# Reading a minibinder's interface with ribose 5-phosphate isomerase B

The starting design is a three-helix minibinder of 68 residues, set against helices and loops of ribose 5-phosphate isomerase B from the Cyanobacteriota/Melainabacteria group.

Starting design: SEEELARFYAEQFKAMFEEYIEMGQTLEEIKAKYEKYLEYFKSKGGKYAEGVEIAENRLRALREIEKQ

Target, possibly one domain of the protein: MQAFVIGSDHAGFDLKQHLVAYLQGQGITVEDVGCHSPERCDYPDSSAQVAQAMRDRNIAHGILCCGSGIGVAMGANRHPWVRAVTANDVFTAKMSRLHNDANVLCMGQRFIAPAMAEEILTVFMNTAFEGGRHQGRVDKLTELSSPTTTGNPH

Modelled complex:
């Protein structure tokens, strides 16, 4: 699928705007859920908006930008259908796809030049999940978010 | 020492370097790219000191890899 939900806090706003233009220039559908200015917006709110829009609009992948990429990933990972990774380099982006089936890419404007972010995003988009032995670990990750009865795992 | 530090950064950057090589980039292209990233971060001022430090360390790593 060639569609993304994208968001940022104020510290990642410029990087987000760059990536929106980059993706649109490639004919990729981009749902920008904010923030919509560089003034004031907080990363937990932006993370929640991306996660919710992915679910509500049935869009499988998201992008979040902040100063470091770390806070947005923490916020996004509060949502059971999200597997967010902070990837400020091409190797981390690749591994997160191959081994972890990451579906939300989080990047830090203070660590990543715009052209570097394009490369990281391109690697993320073009790397398939390996499956196999990694699927079982991803399934266990999903189970951690599910309600469970004490002492009787499924 | 400077030599120990350079080898340390070369080890840390090796996986990223190998990924760029697999993408078809040459050592010279990777060096030029990080030189441009360094200048970008320097132009942004003190808020981007982390970007400057990262770019400098990766350039140090690339110079060490080149010697090998």
């Amino acid at each position: 699928m060639q569609a993304f939900v994208i968001g940022s806090d104020h510290a990642g706003f410029d990087l987000k705007q760059h990536l929106v233009a980059y993706l649109q220039g490639q004919g990729i559908t981009v749902e920008d859920v904010g923030c919509h200015s560089p003034e004031r917006c907080d990363y937990p709110d932006s993370s929640a908006q991306v996660a919710q829009a992915m679910r509500d609009r049935n869009i499988a992948h998201g992008i979040l930008c902040c100063g470091s990429g770390i806070g947005v990933a923490m916020g996004a990972n509060r949502h059971p259908w999200v597997r967010a990774v902070t990837a400020n380099d091409v190797f981390t982006a690749k591994m997160s796809r191959l081994h972890n089936d990451a579906n939300v890419l989080c990047m830090g404007q203070r660590f990543i030049a715009p052209a570097m972010a394009e490369e990281i995003l391109t690697v993320f988009m073009n790397t398939a999940f390996e499956g196999g032995r990694h699927q079982g670990r991803v399934d266990k990750l999903t189970e951690l978010s599910s309600p469970t009865t004490t002492g009787n795992p499924h | 020492s400077e030599e120990e530090l350079a080898r340390f950064y070369a080890e840390q950057f090796k996986a990223m370097f190998e990924e760029y090589i697999e993408m078809g980039q040459t050592l010279e292209e990777i060096k030029a790219k990080y030189e441009k990233y360094l200048e970008y971060f320097k132009s942004k001022g003190g808020k981007y000191a982390e970007g400057v430090e990262i770019a400098e360390n990766r350039l140090r790593a690339l110079r060490e890899i080149e010697k090998q």

Binder helix 1 lies along target D89, V90, F91, K94 and V123. Helix 2 covers the target stretch from F111 to E119, while the following loop and helix 3 meet Q109, R110 and F111. Throughout, residues numbered up to 68 are the binder's, and those from 89 upward are the target's.

Nothing here is measured in a lab: the structures are computed, and each effect is judged by a prediction model's interface score.

## Round 1: A15P, E19V and K33L

What happens when A15P, E19V and K33L enter the starting design together?

Prediction: The variant is superior by the score and becomes the best design so far. Binder E19 and K33 give up salt bridges to target K94 and E119. V19 nestles against V90, F91 and V123, L33 only grazes E119, and P15 keeps alanine's contact with F91. Valine plausibly suits that nonpolar patch, though no single substitution can take the credit.

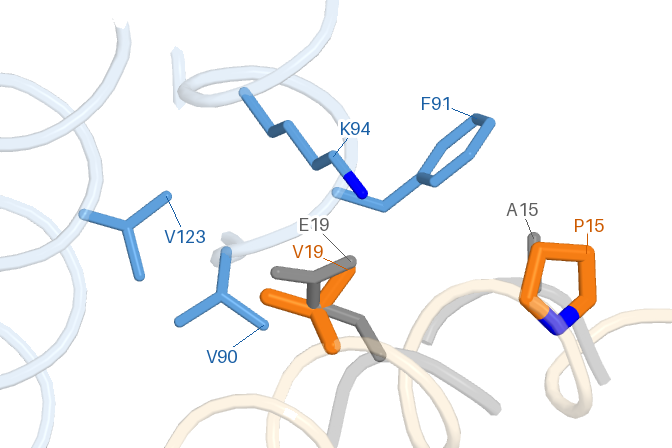
E19V and A15P beside target V90, F91, K94 and V123, with old side chains gray, new ones orange and target residues blue. Each close-up shows one of several predicted models, with close polar atoms joined by dashes; the text counts only contacts that most of the models share.

## Round 2: G51Q

How does the design respond to G51Q in helix 3?

Prediction: The calculation strongly disfavors it, so glycine stays. Where G51 only brushes target R110, glutamine hydrogen-bonds to its backbone, but binder Y20 and Y37 lose their hydrogen bonds to E119. The added bulk may shift how the binder sits.

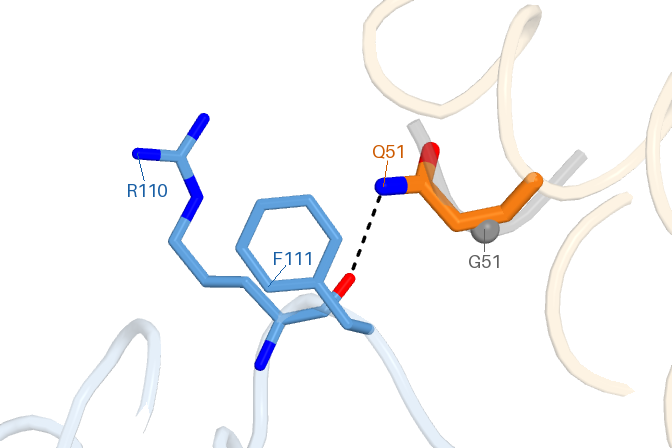
G51Q near target R110 and F111.

## Round 3: Y37S

What does Y37S do in helix 2?

Prediction: It is predicted to be advantageous and is carried forward. Tyrosine rests on target A113, A115 and M116 and hydrogen-bonds to E119, whereas serine hardly reaches A113 and M116. Binder Y20 trades its E119 hydrogen bond for contact with M116, and Q25 and L33 engage E119. A small residue may let its neighbors settle closer.

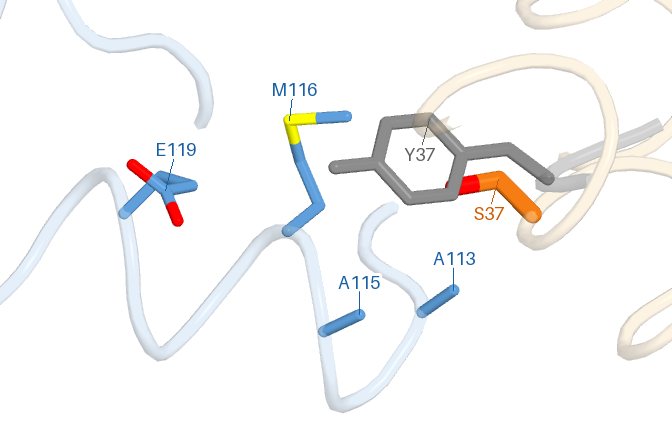
Y37S with target A113, A115, M116 and E119.

## Round 4: M23R, K47W and Y48D

How does M23R in helix 1 fare with K47W and Y48D in a loop?

Prediction: The set is tolerated, scoring about level with the best design so far, and is not kept. R23 retains target V123 but leaves E119 and T122, and W47 loses a backbone hydrogen bond to R110. D48 replaces tyrosine's contacts at Q109 and R110 with a salt bridge to R110, which may offset the losses.

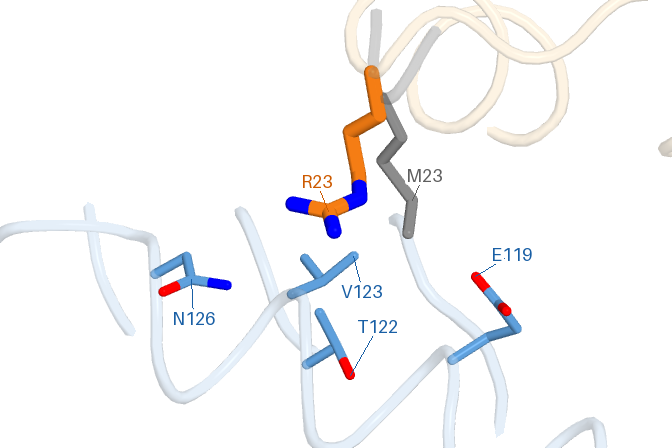
M23R with target E119, T122, V123 and N126.

## Round 5: E64Y

What follows from E64Y in helix 3?

Prediction: The score is essentially unchanged, and E64 remains. Neither side chain makes lasting contact with the target, which probably explains the result.

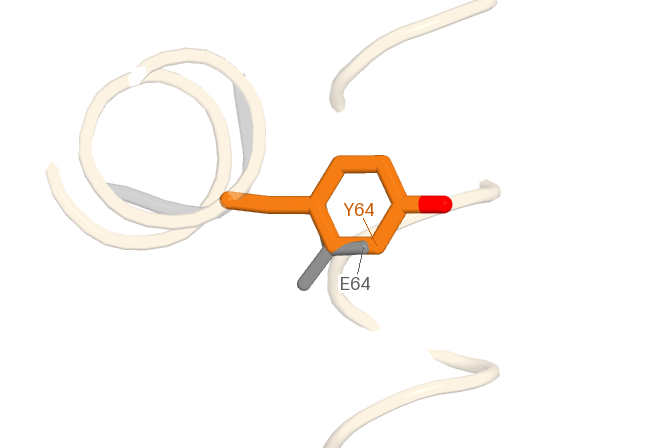
E64Y, with no target residue near enough to draw.

## Round 6: E22F

What is the effect of E22F in helix 1?

Prediction: This substitution is inferior by the score and is dropped. Glutamate's salt bridge with target K94 gives way to a glancing touch from the ring, and binder Y20 comes off M116. The charge pair appears useful here.

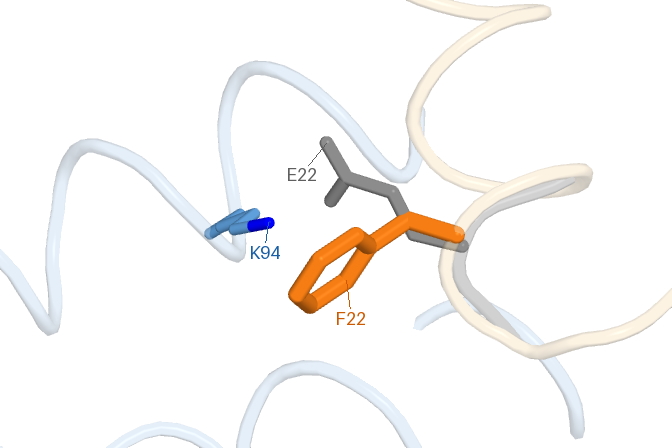
E22F beside target K94.

## Round 7: V19E and Q25D

How do V19E in helix 1 and Q25D in the next loop compare with the best design so far?

Prediction: The pair is predicted to be severely damaging and is discarded. E19 regains its salt bridge to target K94 but loses valine's contacts with F91 and V123. D25 puts a negative charge beside E119, where glutamine makes a hydrogen bond. Lost packing and repulsion could both contribute.

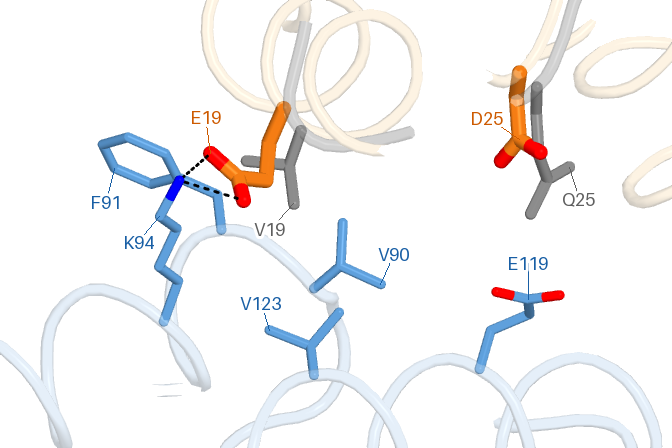
V19E and Q25D with target V90, F91, K94, E119 and V123.

## Round 8: S37Y and K47E

What comes of pairing S37Y with K47E?

Prediction: The result is far inferior by the score, and neither is kept. Y37 presses on target A113 and M116, which serine only skims, while binder L33 loses E119 and K36 loses A115. E47 preserves the backbone hydrogen bond to R110. Given round 3, tyrosine's bulk is the likelier cause.

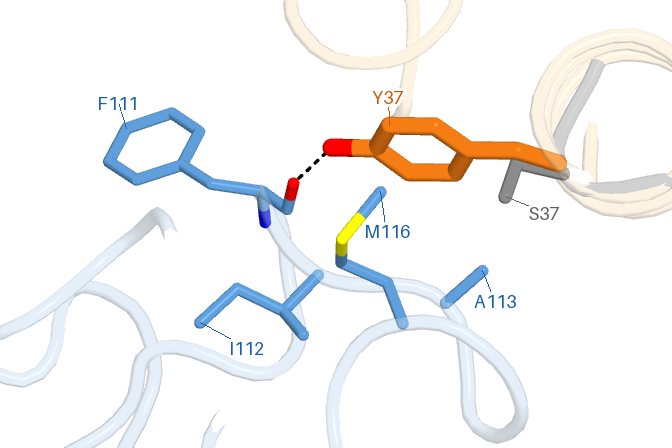
S37Y with target F111, I112, A113 and M116.

## Round 9: F41I and Y48H

Where do F41I in helix 2 and Y48H in the loop leave the design?

Prediction: They are disfavored by the calculation and set aside. F41 spans target R110 through A113, but isoleucine scarcely meets F111 and A113. H48 stays against R110 and hydrogen-bonds to its backbone instead of to Q109. Binder Y20, K36 and I54 also lose contacts, suggesting a generally looser fit.

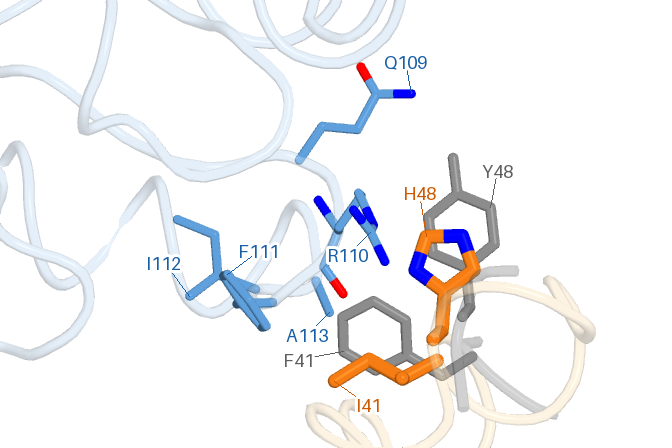
F41I and Y48H along target Q109 through A113.

## Round 10: Y34R and K47R

How are Y34R in helix 2 and K47R in the loop judged?

Prediction: The combination is predicted to be damaging and is not adopted. R34 exchanges tyrosine's packing on target M116 for a salt bridge to E119, and R47 loses the backbone hydrogen bond to R110. Binder Y20 also leaves M116. The new charge pair may not repay these losses.

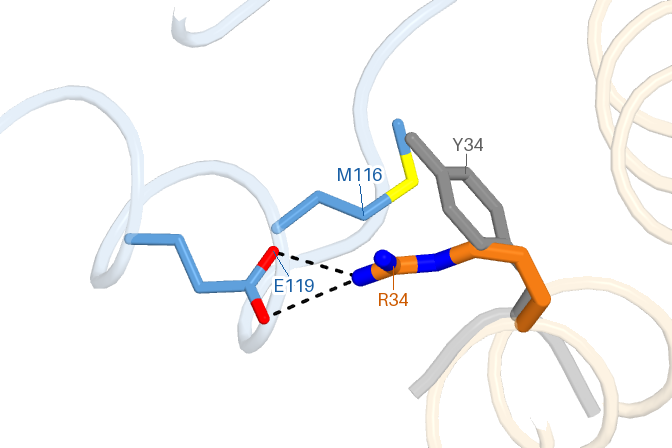
Y34R near target M116 and E119.

## Round 11: L33D, Y34H and F41W

What happens when helix 2 takes L33D, Y34H and F41W?

Prediction: The calculation heavily disfavors the trio, so none is retained. D33 brings a like charge to target E119, where leucine packs, and H34 largely withdraws from M116. W41 keeps all of phenylalanine's partners, so suspicion falls on the other two, although neither is tested alone.

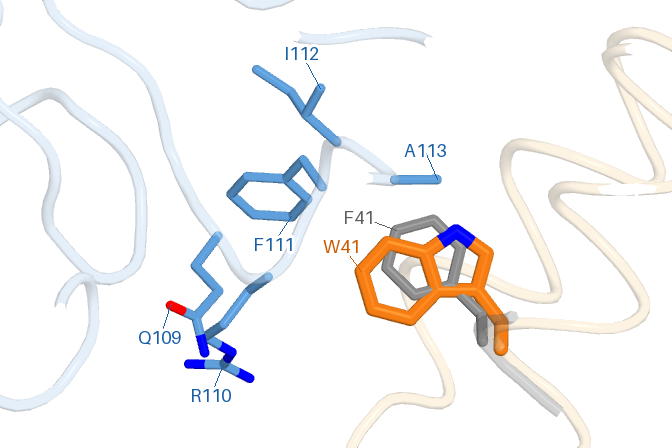
F41W along target Q109 through A113.

## Round 12: Y20W, L33V and K47Y

What do Y20W, L33V and K47Y do together?

Prediction: They are tolerated with no clear gain, and the best design so far stands. W20 keeps tyrosine's contacts with target V90, M116 and E119 and adds a hydrogen bond to E119. V33 reaches M116 as well as E119. Y47 leans on R110 in place of a backbone hydrogen bond, while binder F41 leaves R110. Similar chemistry at 20 and 33 may preserve the fit.

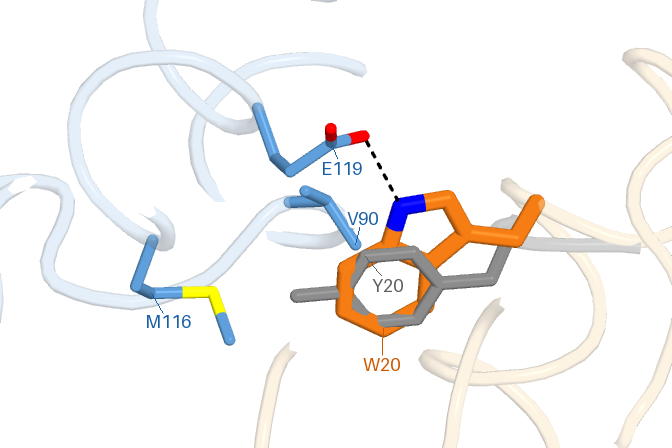
Y20W with target V90, M116 and E119.

## Round 13: V19E, L33K and N57L

How does the design fare with V19E, L33K and N57L?

Prediction: It is inferior by the score, and the substitutions are dropped. The original salt bridges to target K94 and E119 return, but position 19 again loses F91 and V123. Position 57 has no stable target contact either way. As in rounds 1 and 7, nonpolar packing at 19 seems worth more than a charge pair.

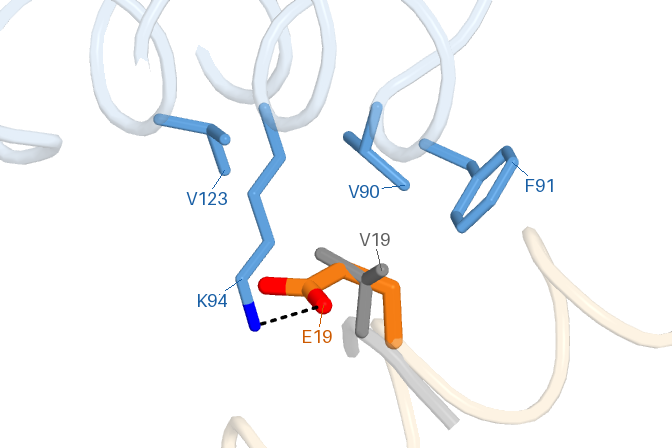
V19E with target V90, F91, K94 and V123.

## Round 14: V19N, Y40K and R58Y

What results from V19N, Y40K and R58Y, one in each helix?

Prediction: This set is predicted to be highly damaging and is rejected. Beforehand, V19 sits on the patch around target V90, Y40 covers A113 and P114, and R58 grazes D89. The variant cannot be placed reliably, so its contacts offer no explanation, though losing nonpolar packing at 19 and 40 is a plausible one.

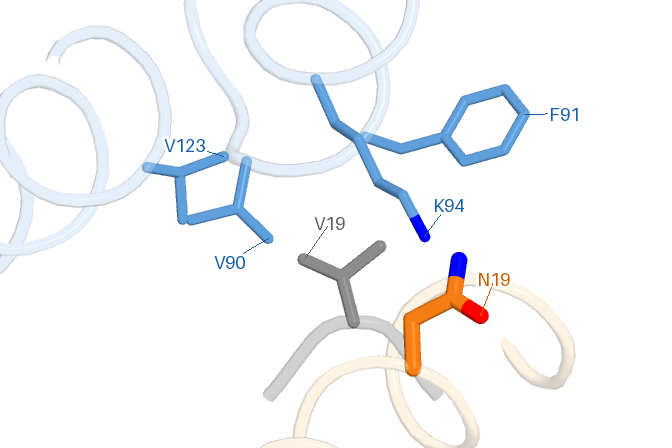
V19N, laid onto the earlier design's pose, with target V90, F91, K94 and V123.

## Round 15: Q25K and K47E

What is the effect of the loop substitutions Q25K and K47E?

Prediction: The pair is favored by the calculation, and both are carried forward. K25 replaces glutamine's hydrogen bond to target E119 with packing and a salt bridge. E47 keeps the backbone hydrogen bond to R110, although binder E50 loses its salt bridge there. Matching E119's charge is a likely reason, consistent with round 7, but Q25K is not tested alone.

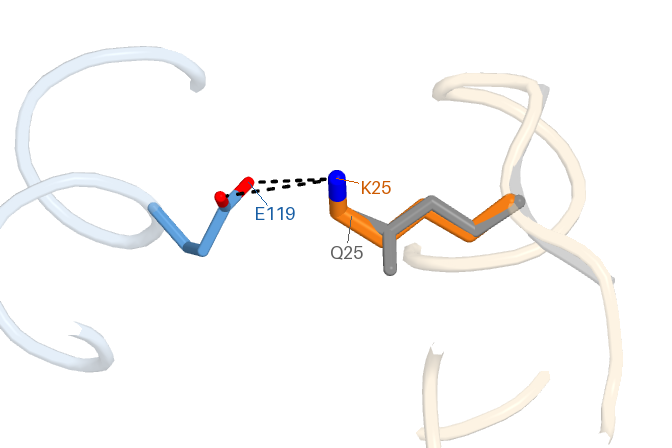
Q25K beside target E119.

## Round 16: M23Y

How does M23Y in helix 1 compare with the best design so far?

Prediction: The two are about even by the score, so methionine stays. Tyrosine leaves target E119, keeps V123, lies against N126 and hydrogen-bonds to T127 and the backbone of N126. These new contacts bring no evident gain.

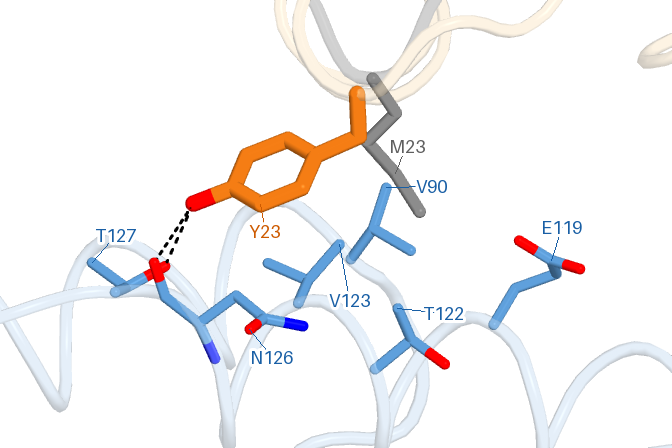
M23Y with target E119, V123, N126 and T127.

## The resulting design

The overall best comes from round 15 and carries A15P, E19V, Q25K, K33L, Y37S and K47E. It is far superior to the start by the score, and its interface is predicted with confidence.

Final sequence: SEEELARFYAEQFKPMFEVYIEMGKTLEEIKALYEKSLEYFKSKGGEYAEGVEIAENRLRALREIEKQ

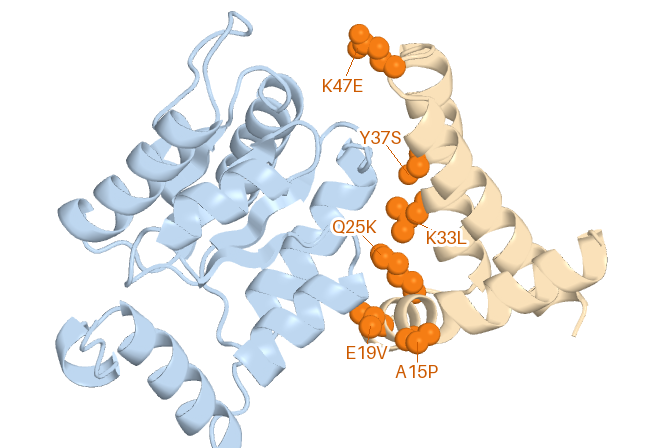
The whole final complex, with the target pale blue, the binder pale orange and side chains that differ from the start as orange spheres.

## What this target wants from a binder

The predictions favor nonpolar packing flanked by well-placed charges, though much of the evidence comes from grouped substitutions. On helix 1, they favor valine at 19 against target V90 and F91, an aromatic ring at 20 reaching M116, and glutamate at 22 paired with K94. Facing target E119, they favor lysine at 25 and leucine or valine at 33.

On helix 2, the favored designs keep aromatic Y34, Y40 and F41 over the target stretch from R110 to M116, with a small serine at 37. Binder Y48 and the backbone hydrogen bond at 47 hold on to target Q109 and R110, while positions 23 and 64 have some latitude.

The calculations argue against bulk at 37 or 51 and against trading E22 for a ring. They also disfavor combinations that put polar residues at 19, place acids at 25 or 33 beside target E119, or strip the large aromatic side chains from helix 2.